Designing a nanobody against an HPr domain-containing protein

Our target is an HPr domain-containing protein from Coriobacteriaceae.

Here is its sequence, which may be one domain of the protein: MVEFTHVVQGRAGLHARPVAEICSFAGSYDGKITLAFSGQTVSTTDVMGVMGLGARQGDELRFSVEGPDEQSTADRLRAKLESCL

And here is the starting nanobody, numbered straight along the chain: EVQLVESGGGLVQPGRSLTLSCAASGFTVSDYATGWYRQAPGKQRELVAAIIDGYTLYADSVKGRFTISRDNAKNSIYLQMNSLRPEDTALYYCAILIVRRLPSGTTRSYIYWGQGTQVTVSS

Computed backbone of the complex, before any changes:
Amino acid sequence: MVEFTHVVQGRAGLHARPVAEICSFAGSYDGKITLAFSGQTVSTTDVMGVMGLGARQGDELRFSVEGPDEQSTADRLRAKLESCL
Amino acid sequence: EVQLVESGGGLVQPGRSLTLSCAASGFTVSDYATGWYRQAPGKQRELVAAIIDGYTLYADSVKGRFTISRDNAKNSIYLQMNSLRPEDTALYYCAILIVRRLPSGTTRSYIYWGQGTQVTVSS
């Protein structure tokens, strides 16, 4: 299991476009990716749950990657988050 | 005042089709993330399909078989379910995500659910 954090950089926060990109990434992974914020944890396969976290610019998100090639998967997810969130 | 009323469920044989409908009132479906969840006996509620800001997303188990759509004139959301399998047996819920900004500047969100419509796929 690999955990890391990401601070939301976009002014629009955790809105539909970055959520769709994160959920698409997670859907192609043969393991589990979860996202925690403000005492709530959701699977990144639950797009409405992810949007419902309501994270805004400056908020810190905690990701957990568990499964095959979890370190390389976490690295690729972190890079995607930096480009879209 | 937000109300979601599901209909269209029933008992069907494997391989058949059903169309679920969700009539919404108290909000405009095109303004919010909306979708369908299902809960099989002894399992957690899971997302089946969603419409989010013009994107449509599906659970892997239903891709290619289910289609979510909406009719803004009727303020309704639909789930077309083709090639039904026994594994699709569940209580299906229409859902809407409402996001509210509080006076404090904090954002709160709620998922509102309908009462559910039962789909049973059995010989």

Every structure and outcome that follows is a computer model's prediction, and none was measured in a lab.

The first design put G35R into the binder's CDR1, and the starting design remained by far the better predicted binder. G35 had only grazed the target's M48, and with arginine there the model could not place the nanobody with confidence. Glycine has no side chain, so we might infer that a long, charged one found no room so near the interface.

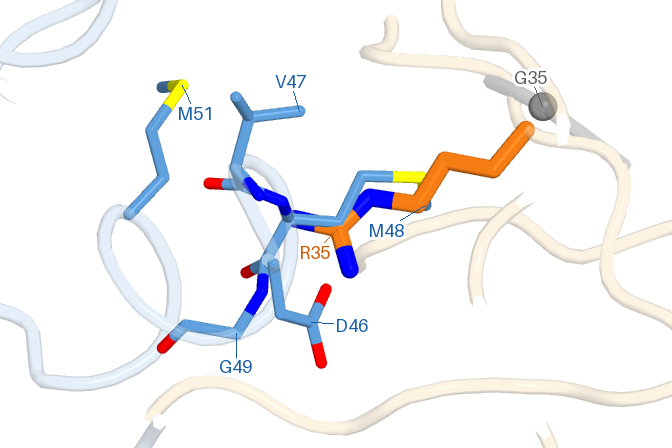
G35R laid onto the earlier pose near target D46, V47, M48 and M51, with the old residue gray, the new one orange and the target's residues blue. Throughout, dashed lines are the polar contacts of just the one model drawn; a bond that most other predictions lack is treated as absent in the text.

Relative to the starting design, Y55D with L97R greatly weakened the predicted association. In CDR2, Y55 had hydrogen-bonded to the target's R17 and rested against R17 and A20, while L97 in CDR3 had covered target M51 and G52. No reliable arrangement emerged for the variant. Putting charges in place of two packing side chains probably cost nonpolar contact, though we cannot divide the blame.

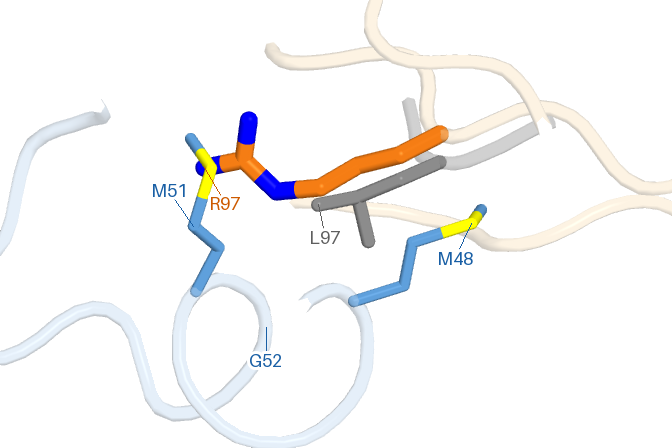
L97R laid onto the earlier pose, beside target M48, M51 and G52.

The effect of A95M with G105D, both in CDR3, was a reduction in predicted binding. A95 had just brushed the target's M48, and G105 its R56. You might expect an aspartate to suit a nearby arginine, but the modelled complex was too uncertain to show such a pairing, or to tell us which substitution hurt.

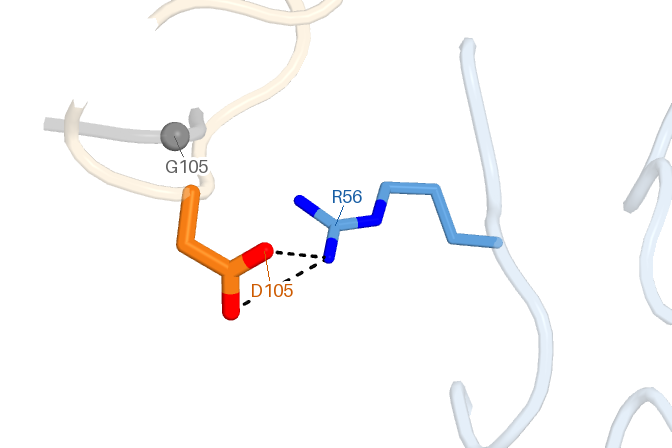
G105D beside the target's R56.

When I96M and L97Y went in together, the starting design was still expected to bind far better. The binder's I96 had been at the fringe of target M48, whereas L97 lay directly against target M51 and G52. A broad aromatic ring may fit poorly where leucine did, but with two changes and no dependable pose, that is conjecture.

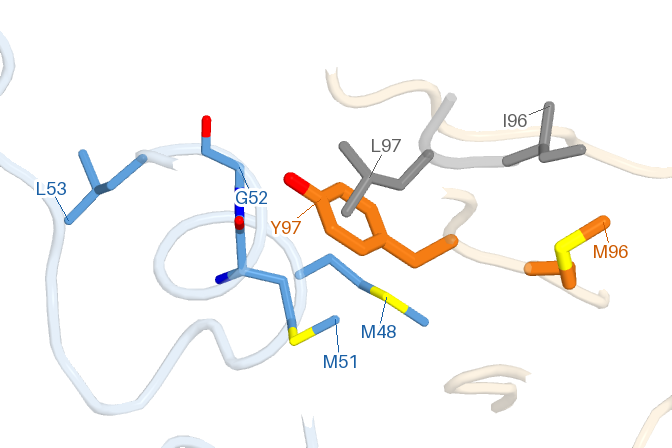
L97Y and I96M with target M48, M51, G52 and L53.

Compared with the starting design, G105Y alone weakened the computed association. The glycine had made only glancing contact with the target's R56, and the variant's placement was uncertain. Since both designs replacing it had lost ground, perhaps CDR3 needed glycine's small size or backbone freedom here.

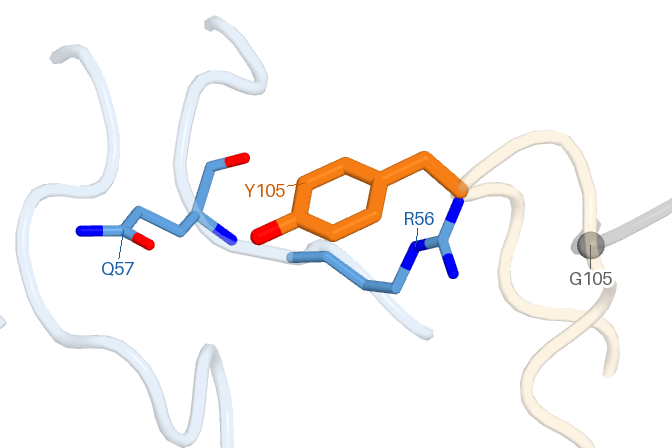
G105Y laid onto the earlier pose, near target R56 and Q57.

For R101M with S109Y, the predicted effect on binding was neutral. Methionine removed a positive charge close to the target's R56, but found no lasting contact of its own. Tyrosine gave up serine's hydrogen bond to the backbone of target G52 and spread across M51, G52 and G54 instead. Gains and losses may have cancelled, and neither substitution was kept.

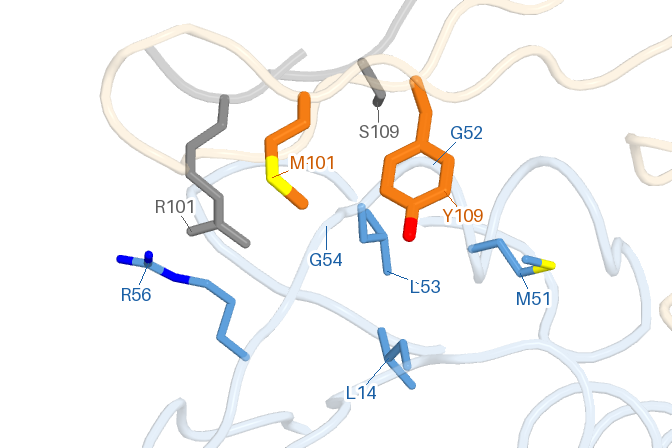
S109Y and R101M with target M51, G52, G54 and R56.

Once I52L and V99Q were introduced, the starting design was far outperformed as a predicted binder. In CDR2, I52 had touched the target's A16, V47 and M51; leucine, equally hydrophobic but branched farther from the backbone, touched A16, V19 and V47. In CDR3, V99 had lacked a regular partner, whereas glutamine's longer, polar side chain hydrogen-bonded to the backbone of target M51. Elsewhere, binder Y37 gained a hydrogen bond to the backbone of target M48, and binder T107 settled against target G54. This comparison could not apportion the credit. Both substitutions were carried forward in the best design so far.

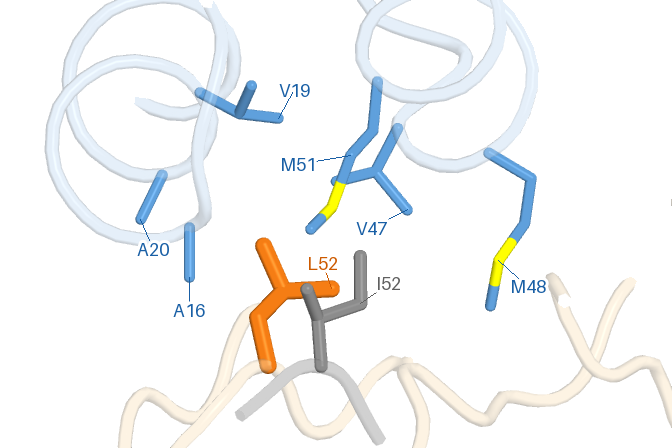
I52L among target A16, V19, V47 and M51.

Relative to that new best, L57F with Q99V left the modelled association about the same. In CDR2, phenylalanine kept leucine's contacts with target A20 and V47 and also reached C23, while the binder's L47 and A50 gained packing around target M48. Valine, however, lost the bond to the target's M51 backbone. Binder Y37 also lost its backbone bond, and T107 and I111 their packing. It looked like an even trade, and the pair was set aside.

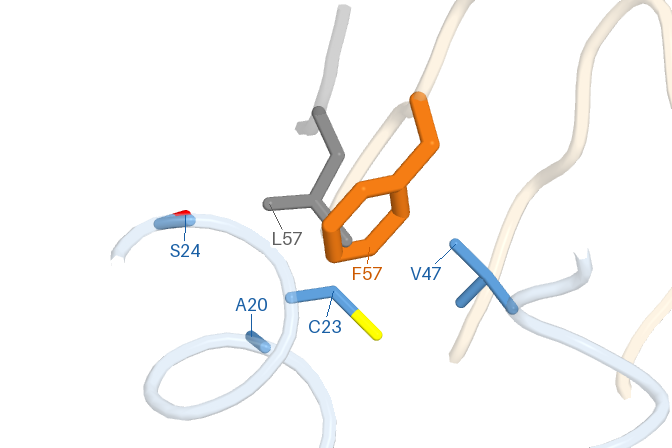
L57F with target A20, C23, S24 and V47.

The predicted effect of T34F with S109H, judged against the best design so far, was a reduction in binding. Position 34 in CDR1 scarcely reached target M48 with either side chain. Histidine still lay against target G52 but lacked serine's hydrogen bond to its backbone. The bonds from binder Q99 to target M51 and from binder G105 to target R56 went too. Added bulk may have shifted CDR3, costing more than was gained by parting binder R101 from the like-charged R56.

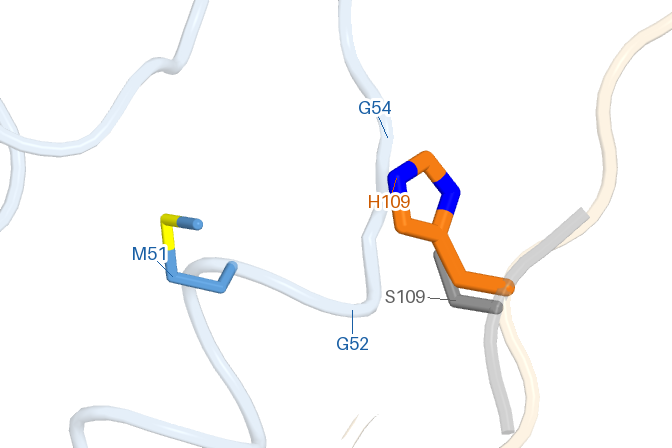
S109H beside target M51, G52 and G54.

With Q99V made on its own, the best design so far remained the better predicted binder. The hydrogen bond to the backbone of target M51 disappeared, and valine, whose side chain cannot form one, offered no steady contact in return. Here we have a clean comparison: glutamine contributed, most likely through that bond.

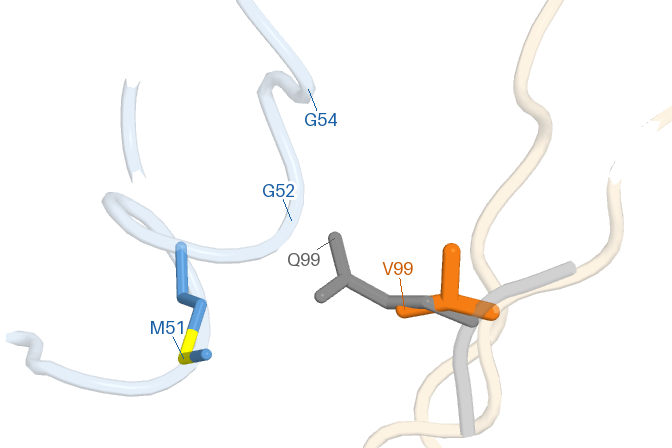
Q99V near target M51, G52 and G54.

Against the same best design, L57F alone strengthened the predicted association. Again the ring added target C23 to A20 and V47. The binder's L47 gained contact with target D46 and M48, and its A50 with M48, although Y37 lost its bond to the M48 backbone. The larger, flat side chain seems to have covered this nonpolar patch more fully, a benefit that Q99V had probably masked earlier. F57 was carried forward alongside L52 and Q99.

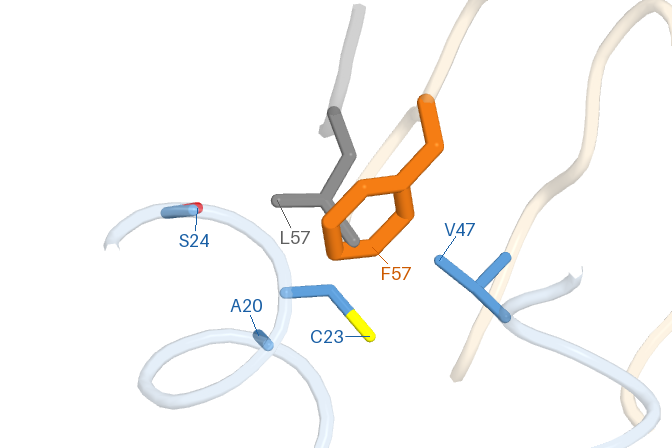
L57F beside target A20, C23, S24 and V47.

The effect of T106R on computed binding, judged against this updated design, was neutral. The CDR3 threonine had no consistent contact, and arginine only skimmed the target's R56. Apparently the two positive charges met too little to matter. The substitution was not adopted on this showing.

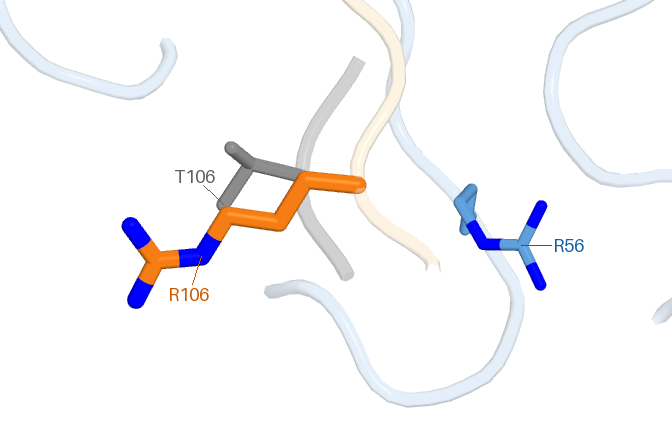
T106R near the target's R56.

When T107L was tried, the best design so far kept its lead in predicted binding. Threonine had sat against target G54; leucine leaned on R56 instead, and the binder's R101 lost its own packing there. The larger side chain may simply have displaced a neighbour while abandoning a useful contact.

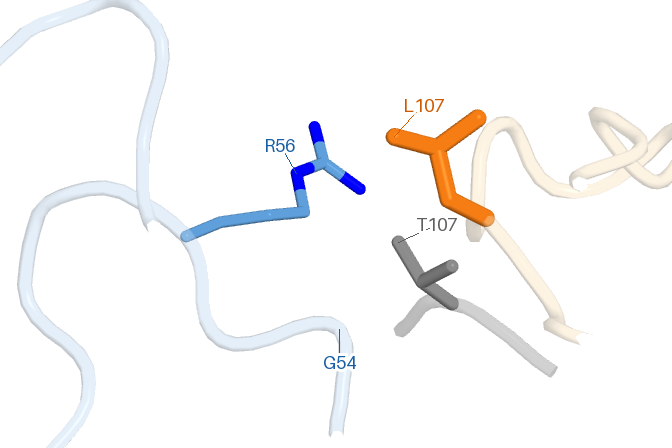
T107L with target G54 and R56.

Relative to the best design so far, Y55H with G105I weakened the modelled association. Tyrosine had lain against target R17 and A20, and the smaller histidine held on to neither. Isoleucine preserved the hydrogen bond from the binder's backbone at 105 to target R56. The lost packing is the visible suspect, but replacing glycine could also have strained the loop.

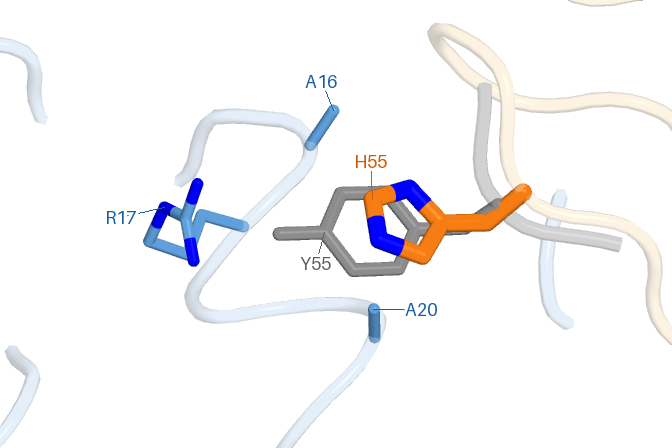
Y55H near target A16, R17 and A20.

The result of Y55W with R101D was a reduction in predicted binding. Tryptophan retained target A20 but lost R17. Aspartate removed the like-charge encounter with target R56, yet hardly reached that residue, so arginine's packing was lost too. New contacts from binder L52 to target A16 and binder T107 to target R56 evidently did not compensate. Either substitution could have been responsible.

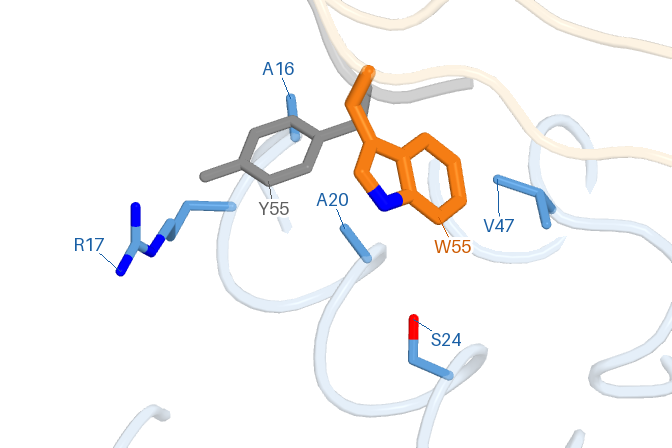
Y55W with target A16, R17, A20 and S24.

With Q99V and Y110K in place, the variant fell behind the best design so far as a predicted binder. Neither tyrosine nor lysine at binder position 110 engaged the target steadily. Valine once more forfeited the bond to the backbone of target M51, and binder T107 came away from target G54. Given what Q99V did alone, it could plausibly account for this loss.

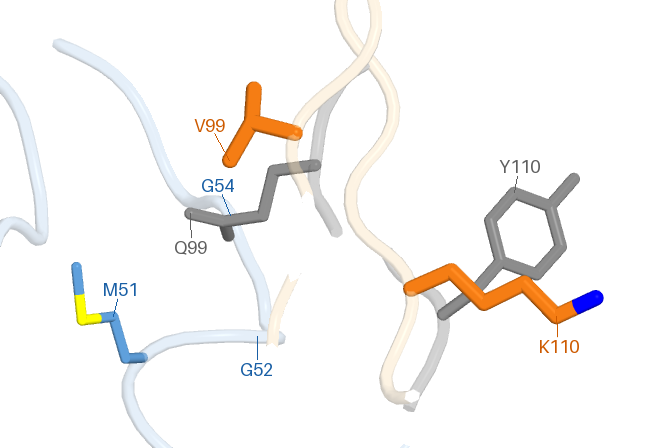
Q99V and Y110K with target M51, G52 and G54.

Compared with the best design so far, A33V with I111M did not appreciably alter the predicted association. In CDR1, valine turned alanine's faint contacts with target M48 and M51 into real packing, but binder L52 lost touch with M51. In CDR3, methionine lay against target M48 as isoleucine had. Contact seems mostly to have been redistributed, and the pair was not kept.

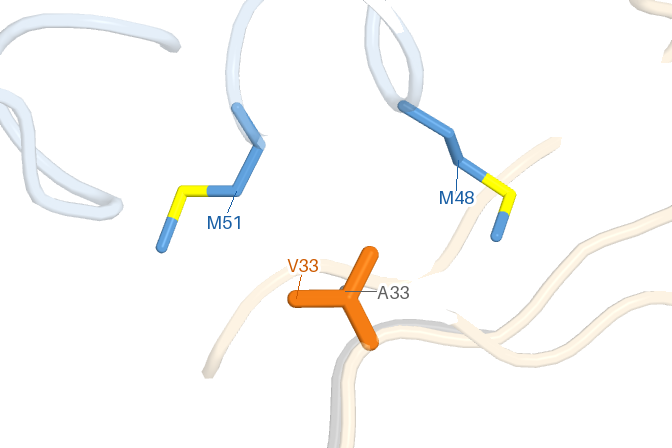
A33V beside target M48 and M51.

The effect of L52E with Q99R was a large reduction in computed binding. In the best design so far, L52 nestled against target V19, V47 and M51; glutamate touched A16 and M51 and left both valines. Arginine kept the hydrogen bond to the M51 backbone. Meanwhile the binder's F57 exchanged target C23 for V19, and its R101 and T107 lost their packing. A charge in a hydrophobic patch is the likeliest explanation, although the arginine may have contributed.

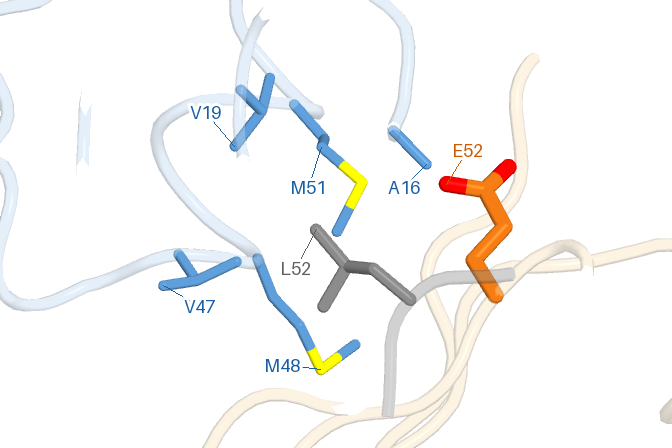
L52E among target A16, V19, V47 and M51.

When T106R and I111M were combined, the best design so far was outperformed as a predicted binder, and both were kept. R106 made only a light contact with target R56, where threonine had no steady one. M111 lay against target M48, as isoleucine had, and binder T107 gained packing on R56. Remember that T106R alone had been neutral, as had I111M with A33V. Flexible methionine may have fitted better in this setting, but the contacts do not fully explain the gain.

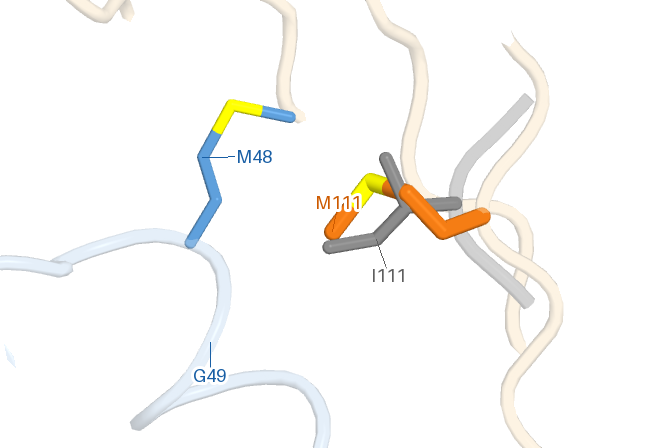
I111M beside target M48 and G49.

That made it the best design overall, carrying I52L, L57F, V99Q, T106R and I111M. Its interface was modelled with confidence, and it was predicted to bind far better than the starting nanobody.

Here is its sequence: EVQLVESGGGLVQPGRSLTLSCAASGFTVSDYATGWYRQAPGKQRELVAAILDGYTFYADSVKGRFTISRDNAKNSIYLQMNSLRPEDTALYYCAILIQRRLPSGRTRSYMYWGQGTQVTVSS

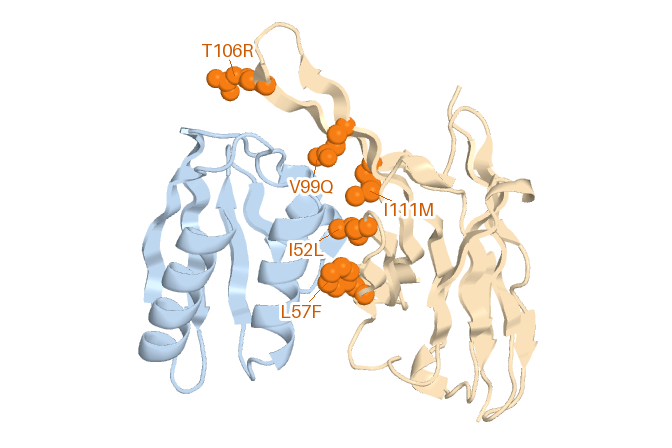
The whole final complex, with the target pale blue, the binder pale orange and the side chains that differ from the start as orange spheres.

So what does this target want from a binder? The predictions favored hydrophobic cover for its helical surface. That meant leucine at binder position 52 against target V19, V47 and M51, phenylalanine at 57 against A20, C23 and V47, tyrosine at 55 against R17 and A20, and leucine at 97 against M51 and G52. The binder's Y37, L47, A50 and M111 surrounded the target's M48, with Y37 also hydrogen-bonding to target D46.

They also favored polar side chains that reach the target's backbone: glutamine at binder position 99 for M51, and probably serine at 109 for G52. Near the target's G54 and R56, they preferred the binder's small G105 and T107. Single substitutions support F57, Q99, G105 and T107, while the other preferences rest on paired changes or on contacts alone.

As for what to avoid, the predictions went against arginine at binder position 35, valine at 99, added bulk at 105 or 107, and designs that put a charge at the packing positions 52, 55 and 97. Nor did designs offering an aspartate to the target's R56 pay off. What they favored was close nonpolar packing, backed by well-placed hydrogen bonds to the target's backbone.